User: I have a 64-residue minibinder and its target, a DUF296 domain-containing protein from Pseudomonadota.

Target: MVLRQGDDVFARLEAVMRDEAIPAAIISGFGFVGKATFGFFDYETKQYRPKTMTDLELTNLTGTLAWKDGEPAPHLHGTAGDDSFRTFGGHLLALEVGRGSLEINVLLIPTRLERAIDPDIGANVLQL

Starting design: NNGDYNIVFQVAGTPEQVIREIEKLFKRLEEAKARGMSEEEFKQFLRELRILLRMLIYLIRQAQ

Here is the predicted structure of the unmutated complex.
């Protein structure tokens, strides 16, 4: 799938999951970033510490599409570079497409996958 | 709702795995019919069946 400038990547993936009833998928992608919010998980607070960055080139987007409590639950990590070729990456909380496009390959998995909060870790993990 | 985007399907799995997911889907259909299946539930069933059939077709073609 190809996303265009201003598209909300999470919203688009969630809509695709609902409209096509995707049970699960592996995704990979790359493209232009207008705005990205990365998160670093804080095990003491059980919350992500966010950092928002703008105008990046995403060199790698990876993750899984799965479900949590009847809702789409994309889980994405990525790496991106800025105009000085510094590299940033981690868990993604939000992703908006920049000038140009963002390409996502979707590899379907026929078994529905669920996520839940792991009580020991406090993070949202796939339930296999 | 982004129903107009073209997704090129690639599938990880086997035809046998997809057939088992279809069988599970029909078991859920029978349970839903027993409790009075709504129109929305039936539309959701059709969407779930459609994607599994597309996966099966893809996998059969790959085996050629």
């Amino acid at each position: 799938m190809v996303l265009r400038q201003g598209d909300d990547v999470f919203a688009r993936l969630e809509a695709v999951m609902r409209d096509e009833a995707i049970p699960a998928a592996i995704i990979s992608g790359f493209g232009f970033v207008g705005k990205a919010t990365f998160g670093f998980f804080d095990y003491e607070t059980k919350q992500y510490r966010p950092k928002t960055m703008t105008d990046l080139e995403l060199t790698n987007l990876t993750g899984t599409l799965a479900w949590k409590d009847g809702e789409p639950a994309p889980h994405l990590h990525g790496t991106a570079g800025d105009d000085s070729f510094r590299t940033f990456g981690g868990h993604l909380l939000a992703l908006e497409v920049g000038r140009g496009s963002l390409e996502i390959n979707v590899l379907l998995i026929p078994t529905r996958l669920e996520r839940a909060i792991d009580p020991d870790i406090g993070a949202n993990v796939l339930q296999l | 709702n982004n129903g107009d985007y073209n997704i090129v399907f690639q599938v990880a799995g086997t035809p046998e795995q997809v057939i088992r997911e279809i069988e599970k889907l029909f078991k859920r259909l029978e349970e839903a019919k027993a409790r009075g299946m709504s129109e929305e539930e039936f539309k959701q069933f059709l969407r779930e069946l459609r994607i599994l059939l597309r996966m099966l077709i893809y996998l059969i073609r790959q085996a050629q």

How does the binder sit?

Reply: Its N-terminal loop runs beside a target strand, where binder Q10 and A12 form backbone hydrogen bonds with target L108. Binder F9, I51 and M55 gather around that leucine, while binder Y5 and I7 lean on target V16 in a helix. Both binder helices meet target P110 in a loop. Binder Q17 and E21 hydrogen-bond to target T111, and binder R54 forms a salt bridge with target E20. All structures and binding effects here are inferred by computation, not observed.

User: With that as the reference, which direction does binding move with I51V/M55L?

Reply: Sharply downward, by prediction. In the binder's second helix, I51 touches target L108, and M55 spans target P23, L108, I109 and P110. The new design cannot be placed reliably. Both replacements are hydrophobic but shorter and may underfill this patch, though their effects cannot be separated.

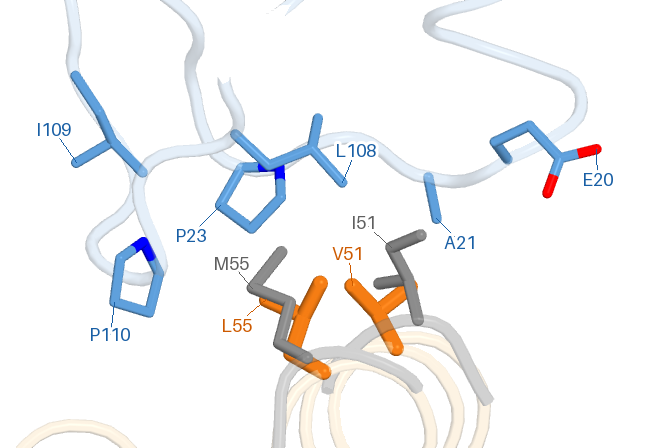
I51V/M55L near target A21, P23, L108 and P110, with old side chains gray, new ones orange and target residues blue. Here and below, any dashes link polar atoms that lie close in one sampled model; the text goes by what most predictions agree on, which may be fewer bonds.

User: Is complex formation favoured or disfavoured by Y5M/V18W?

Reply: Strongly disfavoured, as modelled. Binder Y5 rests on target V16 and binder V18 on target P110, but no dependable arrangement emerges after the swaps. Tryptophan may be too bulky against the proline, or the tyrosine ring may be missed.

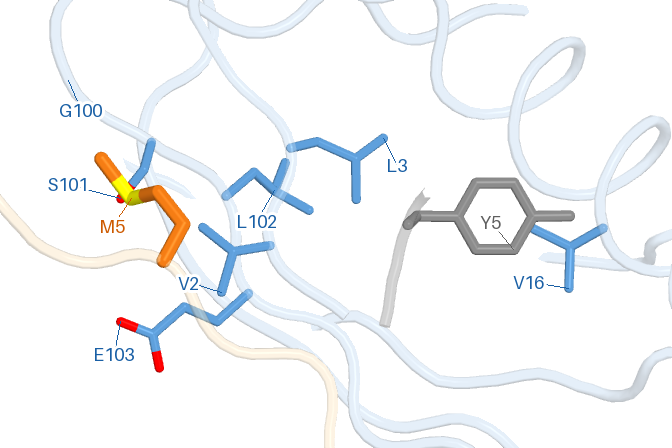
Y5M, laid onto the reference pose, near target V2, L3, V16 and L102.

User: Classify the effect of E21G on binding as increased, decreased or unchanged.

Reply: Greatly decreased, in the prediction. Binder E21 lies against target P110 and T111 and hydrogen-bonds to the threonine, whereas glycine only grazes the proline. Elsewhere, binder Y5 moves from target V16 to R12, and binder R28 comes near the like-charged target R112. Losing the glutamate's contacts probably matters, and glycine may also loosen the first helix.

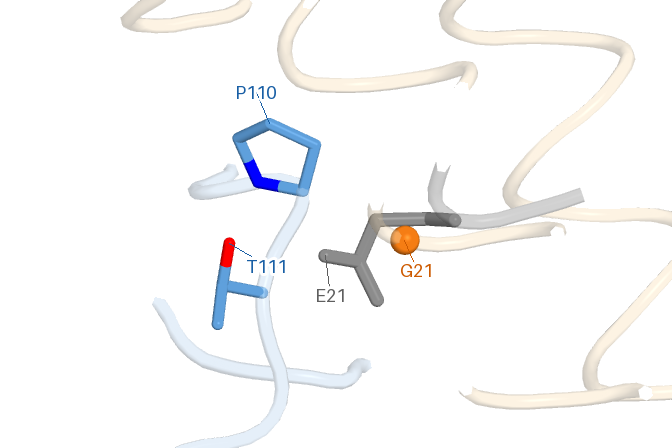
E21G beside target P110 and T111.

User: If N1S/V11E were made, would binding suffer?

Reply: Yes, predicted binding would suffer badly. Binder N1 has no lasting contact, and binder V11 only brushes target L107 and L108. The new design has no trustworthy placement, which those light contacts hardly explain. A charge beside the leucines might be costly, but neither swap is tested alone.

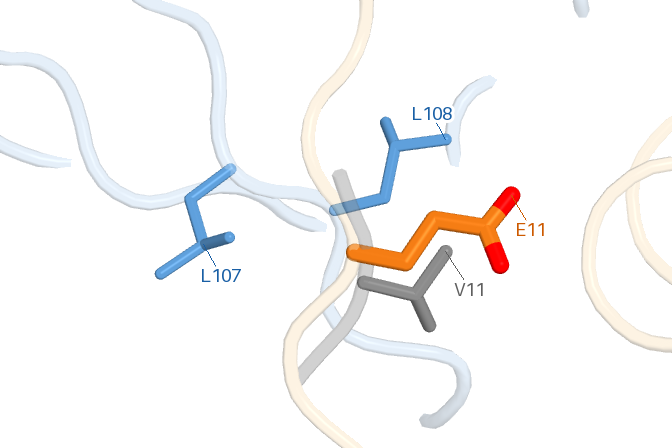
V11E beside target L107 and L108.

User: Which way does binding move with I7L/R54K?

Reply: Upward, by prediction, so this design becomes the reference. Binder L7 settles against target V106, where the isoleucine met target V16, and binder K54 keeps the salt bridge to target E20. Binder Q10 gains a backbone hydrogen bond with target V106. Leucine's different branching may let the loop pair further along the strand, although the credit belongs to both swaps together.

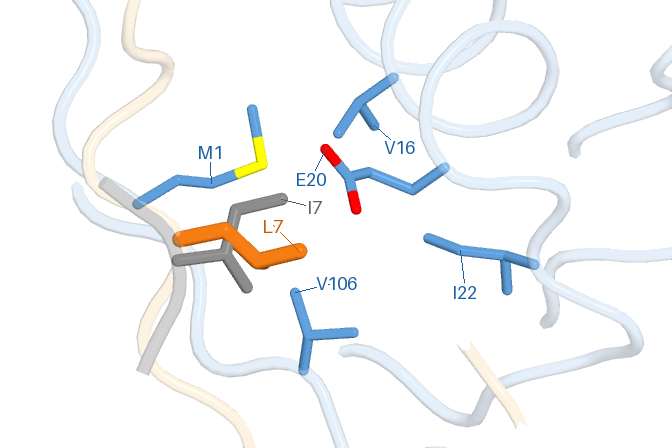
I7L among target M1, V16, E20, I22 and V106.

User: Does Y5F/V11F favour or disfavour the complex?

Reply: It is predicted to disfavour it. In the reference, binder Y5 touches target A15, V16 and D19, hydrogen-bonding to the aspartate. Phenylalanine lacks the hydroxyl and, in a shifted pose, lies by target L3, R4, V97 and L102. Binder F11 reaches target L108 and new backbone bonds form, but binder L7 leaves target V106. The new contacts apparently fail to repay those lost.

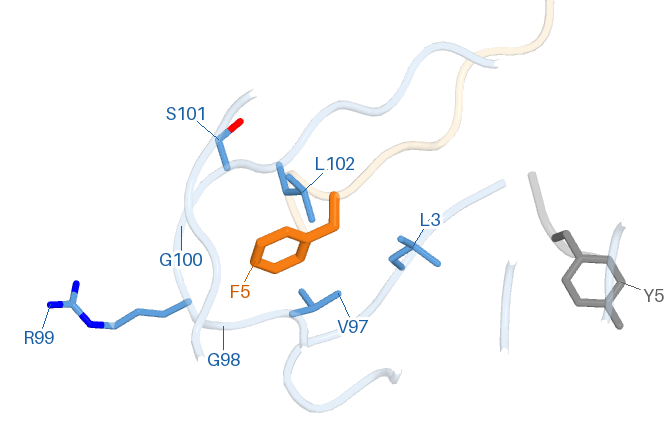
Y5F, with the old binder laid onto the new pose, near target L3, V97 and L102.

User: Is binding increased, decreased or unchanged with Q10W/R47Y?

Reply: Computed binding is much decreased. Binder Q10 pairs through its backbone with target V106 and L108, while binder R47 skims target R18 through A21. With two bulky aromatics in their place, no convincing complex emerges, and the contacts do not reveal which swap is responsible.

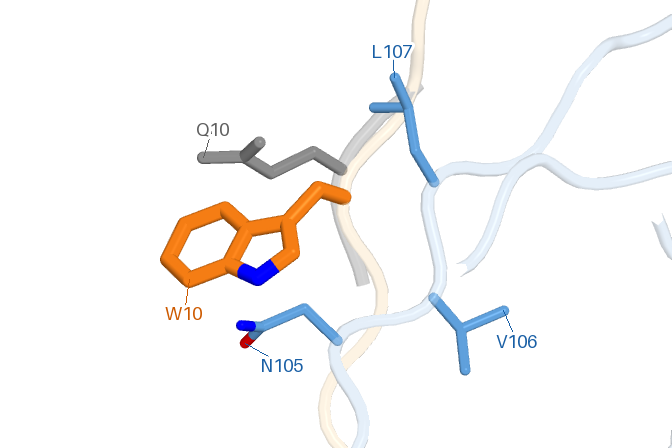
Q10W beside target N105, V106 and L107.

User: Would binding suffer with E48F?

Reply: Yes, severely, as modelled. Binder E48 scarcely reaches target A21, whereas phenylalanine presses against target A21 and R112. The pose shifts and the binder's loop finds new backbone bonds, but binder Y5 loses target V16 and binder I51 loses target L108. The ring seems to gain local contact at the expense of the wider fit.

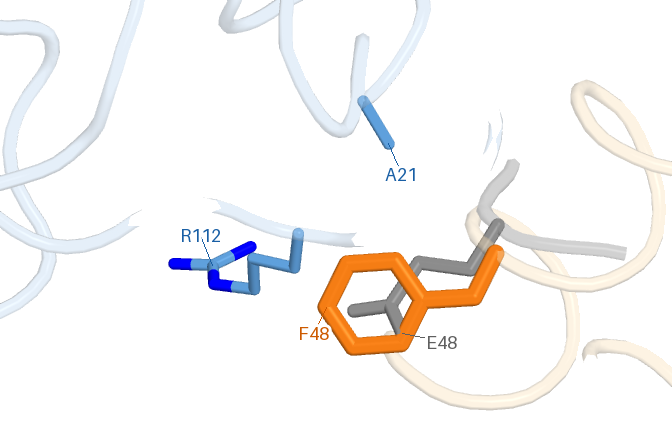
E48F beside target A21 and R112.

User: In which direction does V11Y take binding?

Reply: Steeply downward, by prediction. Tyrosine makes firmer contact with target L108 than valine does, but the rest of the loop rearranges. Binder L7 trades target V106 for M1, binder Y5 leaves target V16, and binder F9 picks up target V16 and E20. A large ring here may disturb its neighbours, which would also fit the design containing V11F.

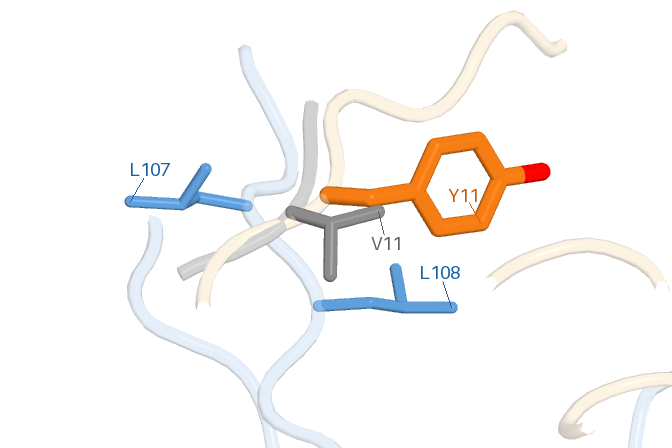
V11Y beside target L107 and L108.

User: Is complex formation favoured or disfavoured by L7I/I51N?

Reply: Heavily disfavoured, in the prediction. Binder L7 covers target V106, and binder I51 covers target A21 and L108. The new design finds no reliable seat. It undoes an adopted swap and puts a polar amide on a hydrophobic patch, and either could contribute.

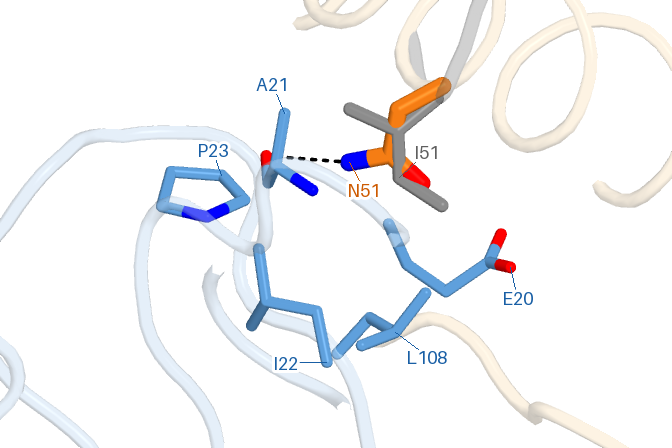
I51N among target E20, A21, I22, P23 and L108.

User: How would you classify the effect of Q10R/E21D?

Reply: As a large decrease in expected binding. The reference has binder Q10 paired with the target strand and binder E21 bonded to target T111, but the new placement is too uncertain to read. Aspartate may be too short to stand in for glutamate, though the arginine could also be at fault.

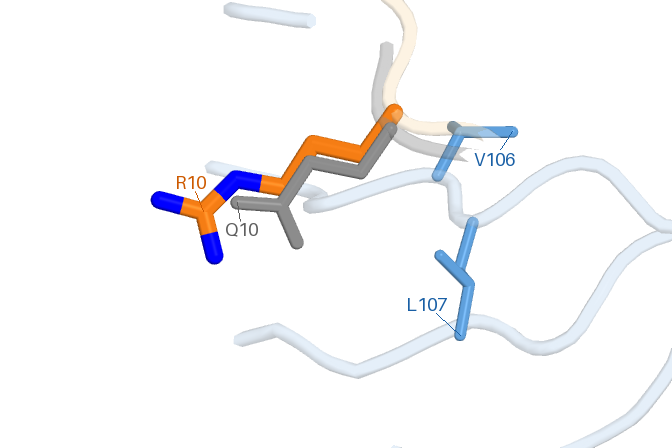
Q10R beside target V106 and L107.

User: If N2Q/F9L were made, would binding suffer?

Reply: No, it is predicted to hold roughly steady, and the reference stays. Binder position 2 remains peripheral, and binder L9 meets target L108 as the phenylalanine does, suggesting that a ring is not essential there. Binder L7 gains contact with target M1, while binder Q10 loses its backbone bond to target V106.

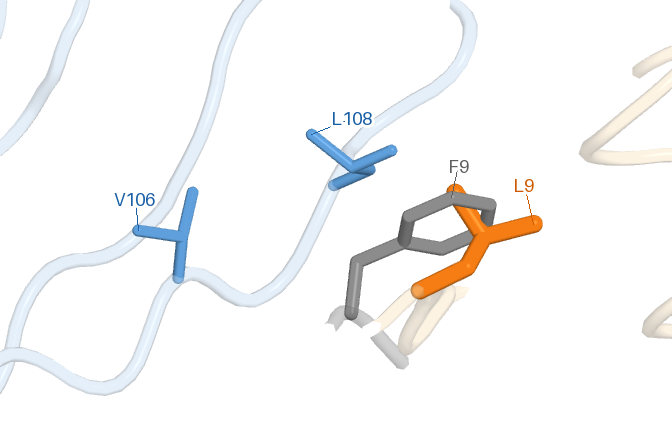
F9L beside target V106 and L108.

User: Where does binding move with Q10G/E48D?

Reply: Nowhere much; it stays about flat in the prediction, and neither swap is kept. Binder G10 retains the bonds to target V106 and L108, which need only backbone atoms. Binder D48 keeps the negative charge and the glancing contact with target A21.

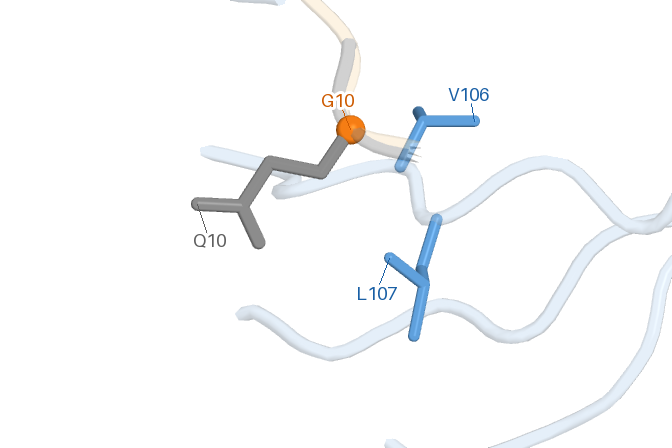
Q10G beside target V106 and L107.

User: Is the complex favoured or disfavoured by I51A?

Reply: Disfavoured, as computed. Alanine still touches target A21 but no longer reaches target L108. Its lone methyl group probably leaves a gap that isoleucine fills.

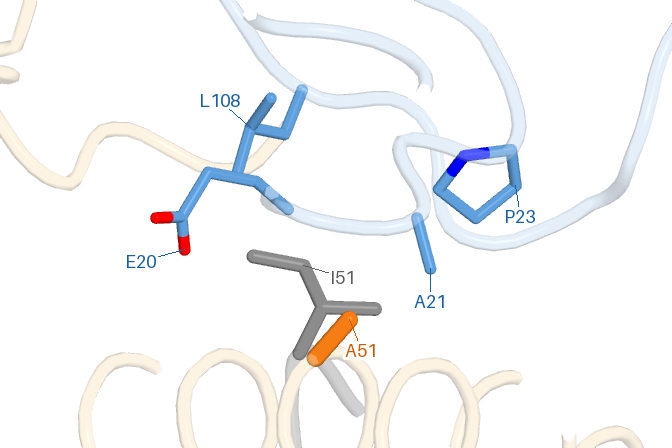
I51A near target E20, A21, P23 and L108.

User: Classify I51N on its own: increased, decreased or unchanged?

Reply: Predicted binding is greatly decreased. Asparagine hydrogen-bonds to the backbone of target E20 and A21 but gives up target L108. Binder L7 also loses target V106, and binder R50 loses its salt bridge to target E20. The polar bonds appear to be a poor exchange for hydrophobic cover, and this swap alone could account for the L7I/I51N result.

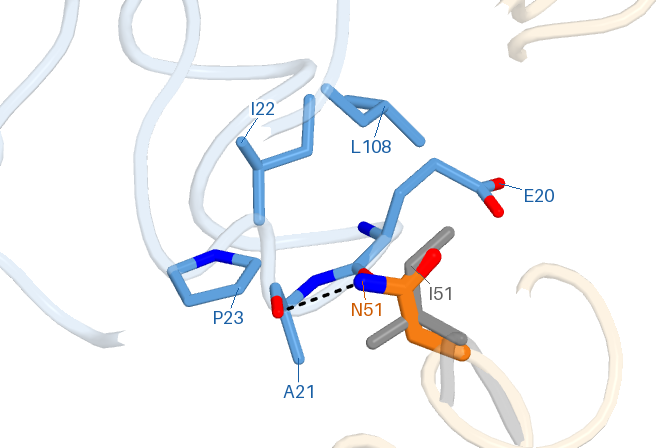
I51N near target E20, A21, I22, P23 and L108.

User: Would A12E make binding suffer?

Reply: No, modelled binding would stay about level, so the reference stands. Like alanine, binder E12 lies against target L107 and keeps the backbone bond with target L108. The longer, charged side chain seems to be accommodated without adding anything.

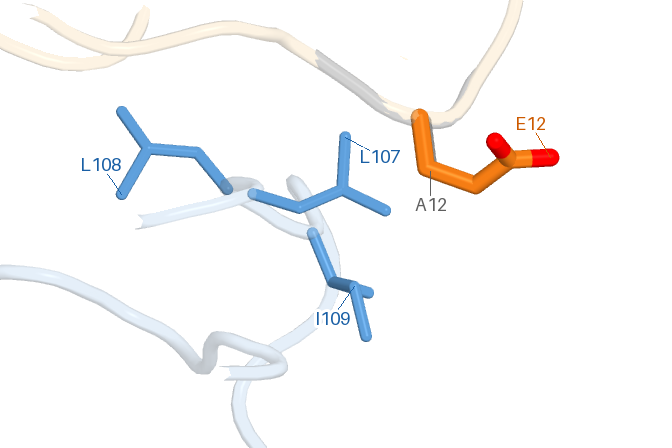
A12E beside target L107, L108 and I109.

User: Which direction does binding move with Q10E?

Reply: Upward, by prediction, making this the reference. Binder E10 keeps the backbone bonds with target V106 and L108, and binder F9 now touches target V106 too. Glutamate is close to glutamine in size but negatively charged. The loop may sit more snugly, though the contacts do not show why the charge would help.

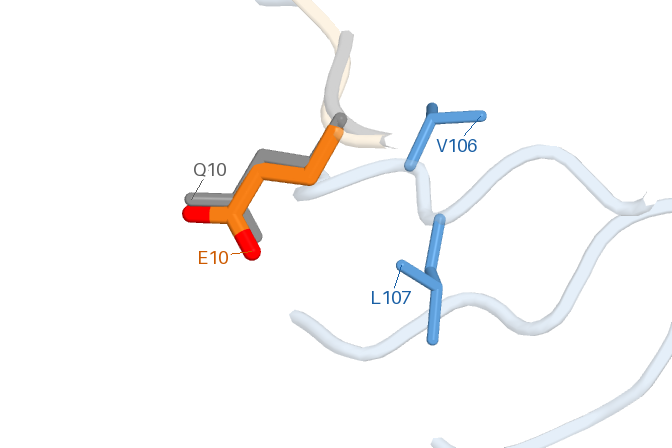
Q10E beside target V106 and L107.

User: Which design is best overall?

Reply: The one carrying I7L/Q10E/R54K, which is predicted to bind far better than the start and has a confidently modelled interface.

Final design: NNGDYNLVFEVAGTPEQVIREIEKLFKRLEEAKARGMSEEEFKQFLRELRILLKMLIYLIRQAQ

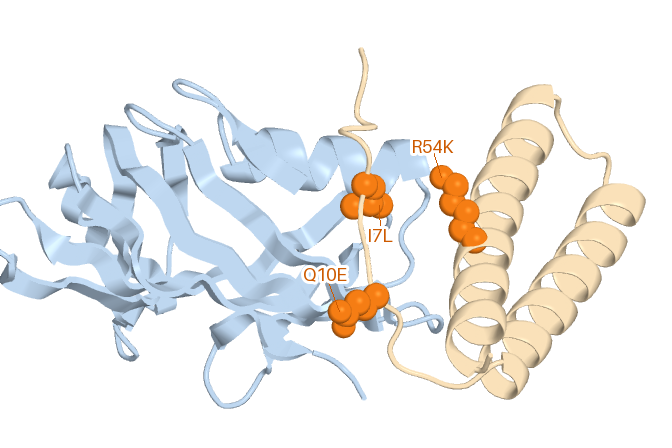
The whole final complex, with the target pale blue, the binder pale orange and the side chains of I7L/Q10E/R54K as orange spheres.

User: What does this target want from a binder?

Reply: The predictions favour backbone pairing with target V106 and L108 through binder positions 10 and 12, surrounded by hydrophobic side chains. Glutamate does best at binder position 10, and either alanine or glutamate serves at 12. Binder L7 and F9 cover the strand, with leucine apparently tolerated at 9, while binder I51 and M55 seem to need their full reach toward target L108.

Around that core, the favoured design has a compact binder V18 against target P110, binder E21 hydrogen-bonded to target T111, and binder Y5 hydrogen-bonded to target R12. Positive side chains at binder positions 50 and 54 pair with target E20.

The predictions argue against small or polar residues at binder position 51, removing the side chain at 21, and aromatic bulk at 11 or 48. Extra contacts tend not to pay when they pull binder L7 or I51 off the target strand.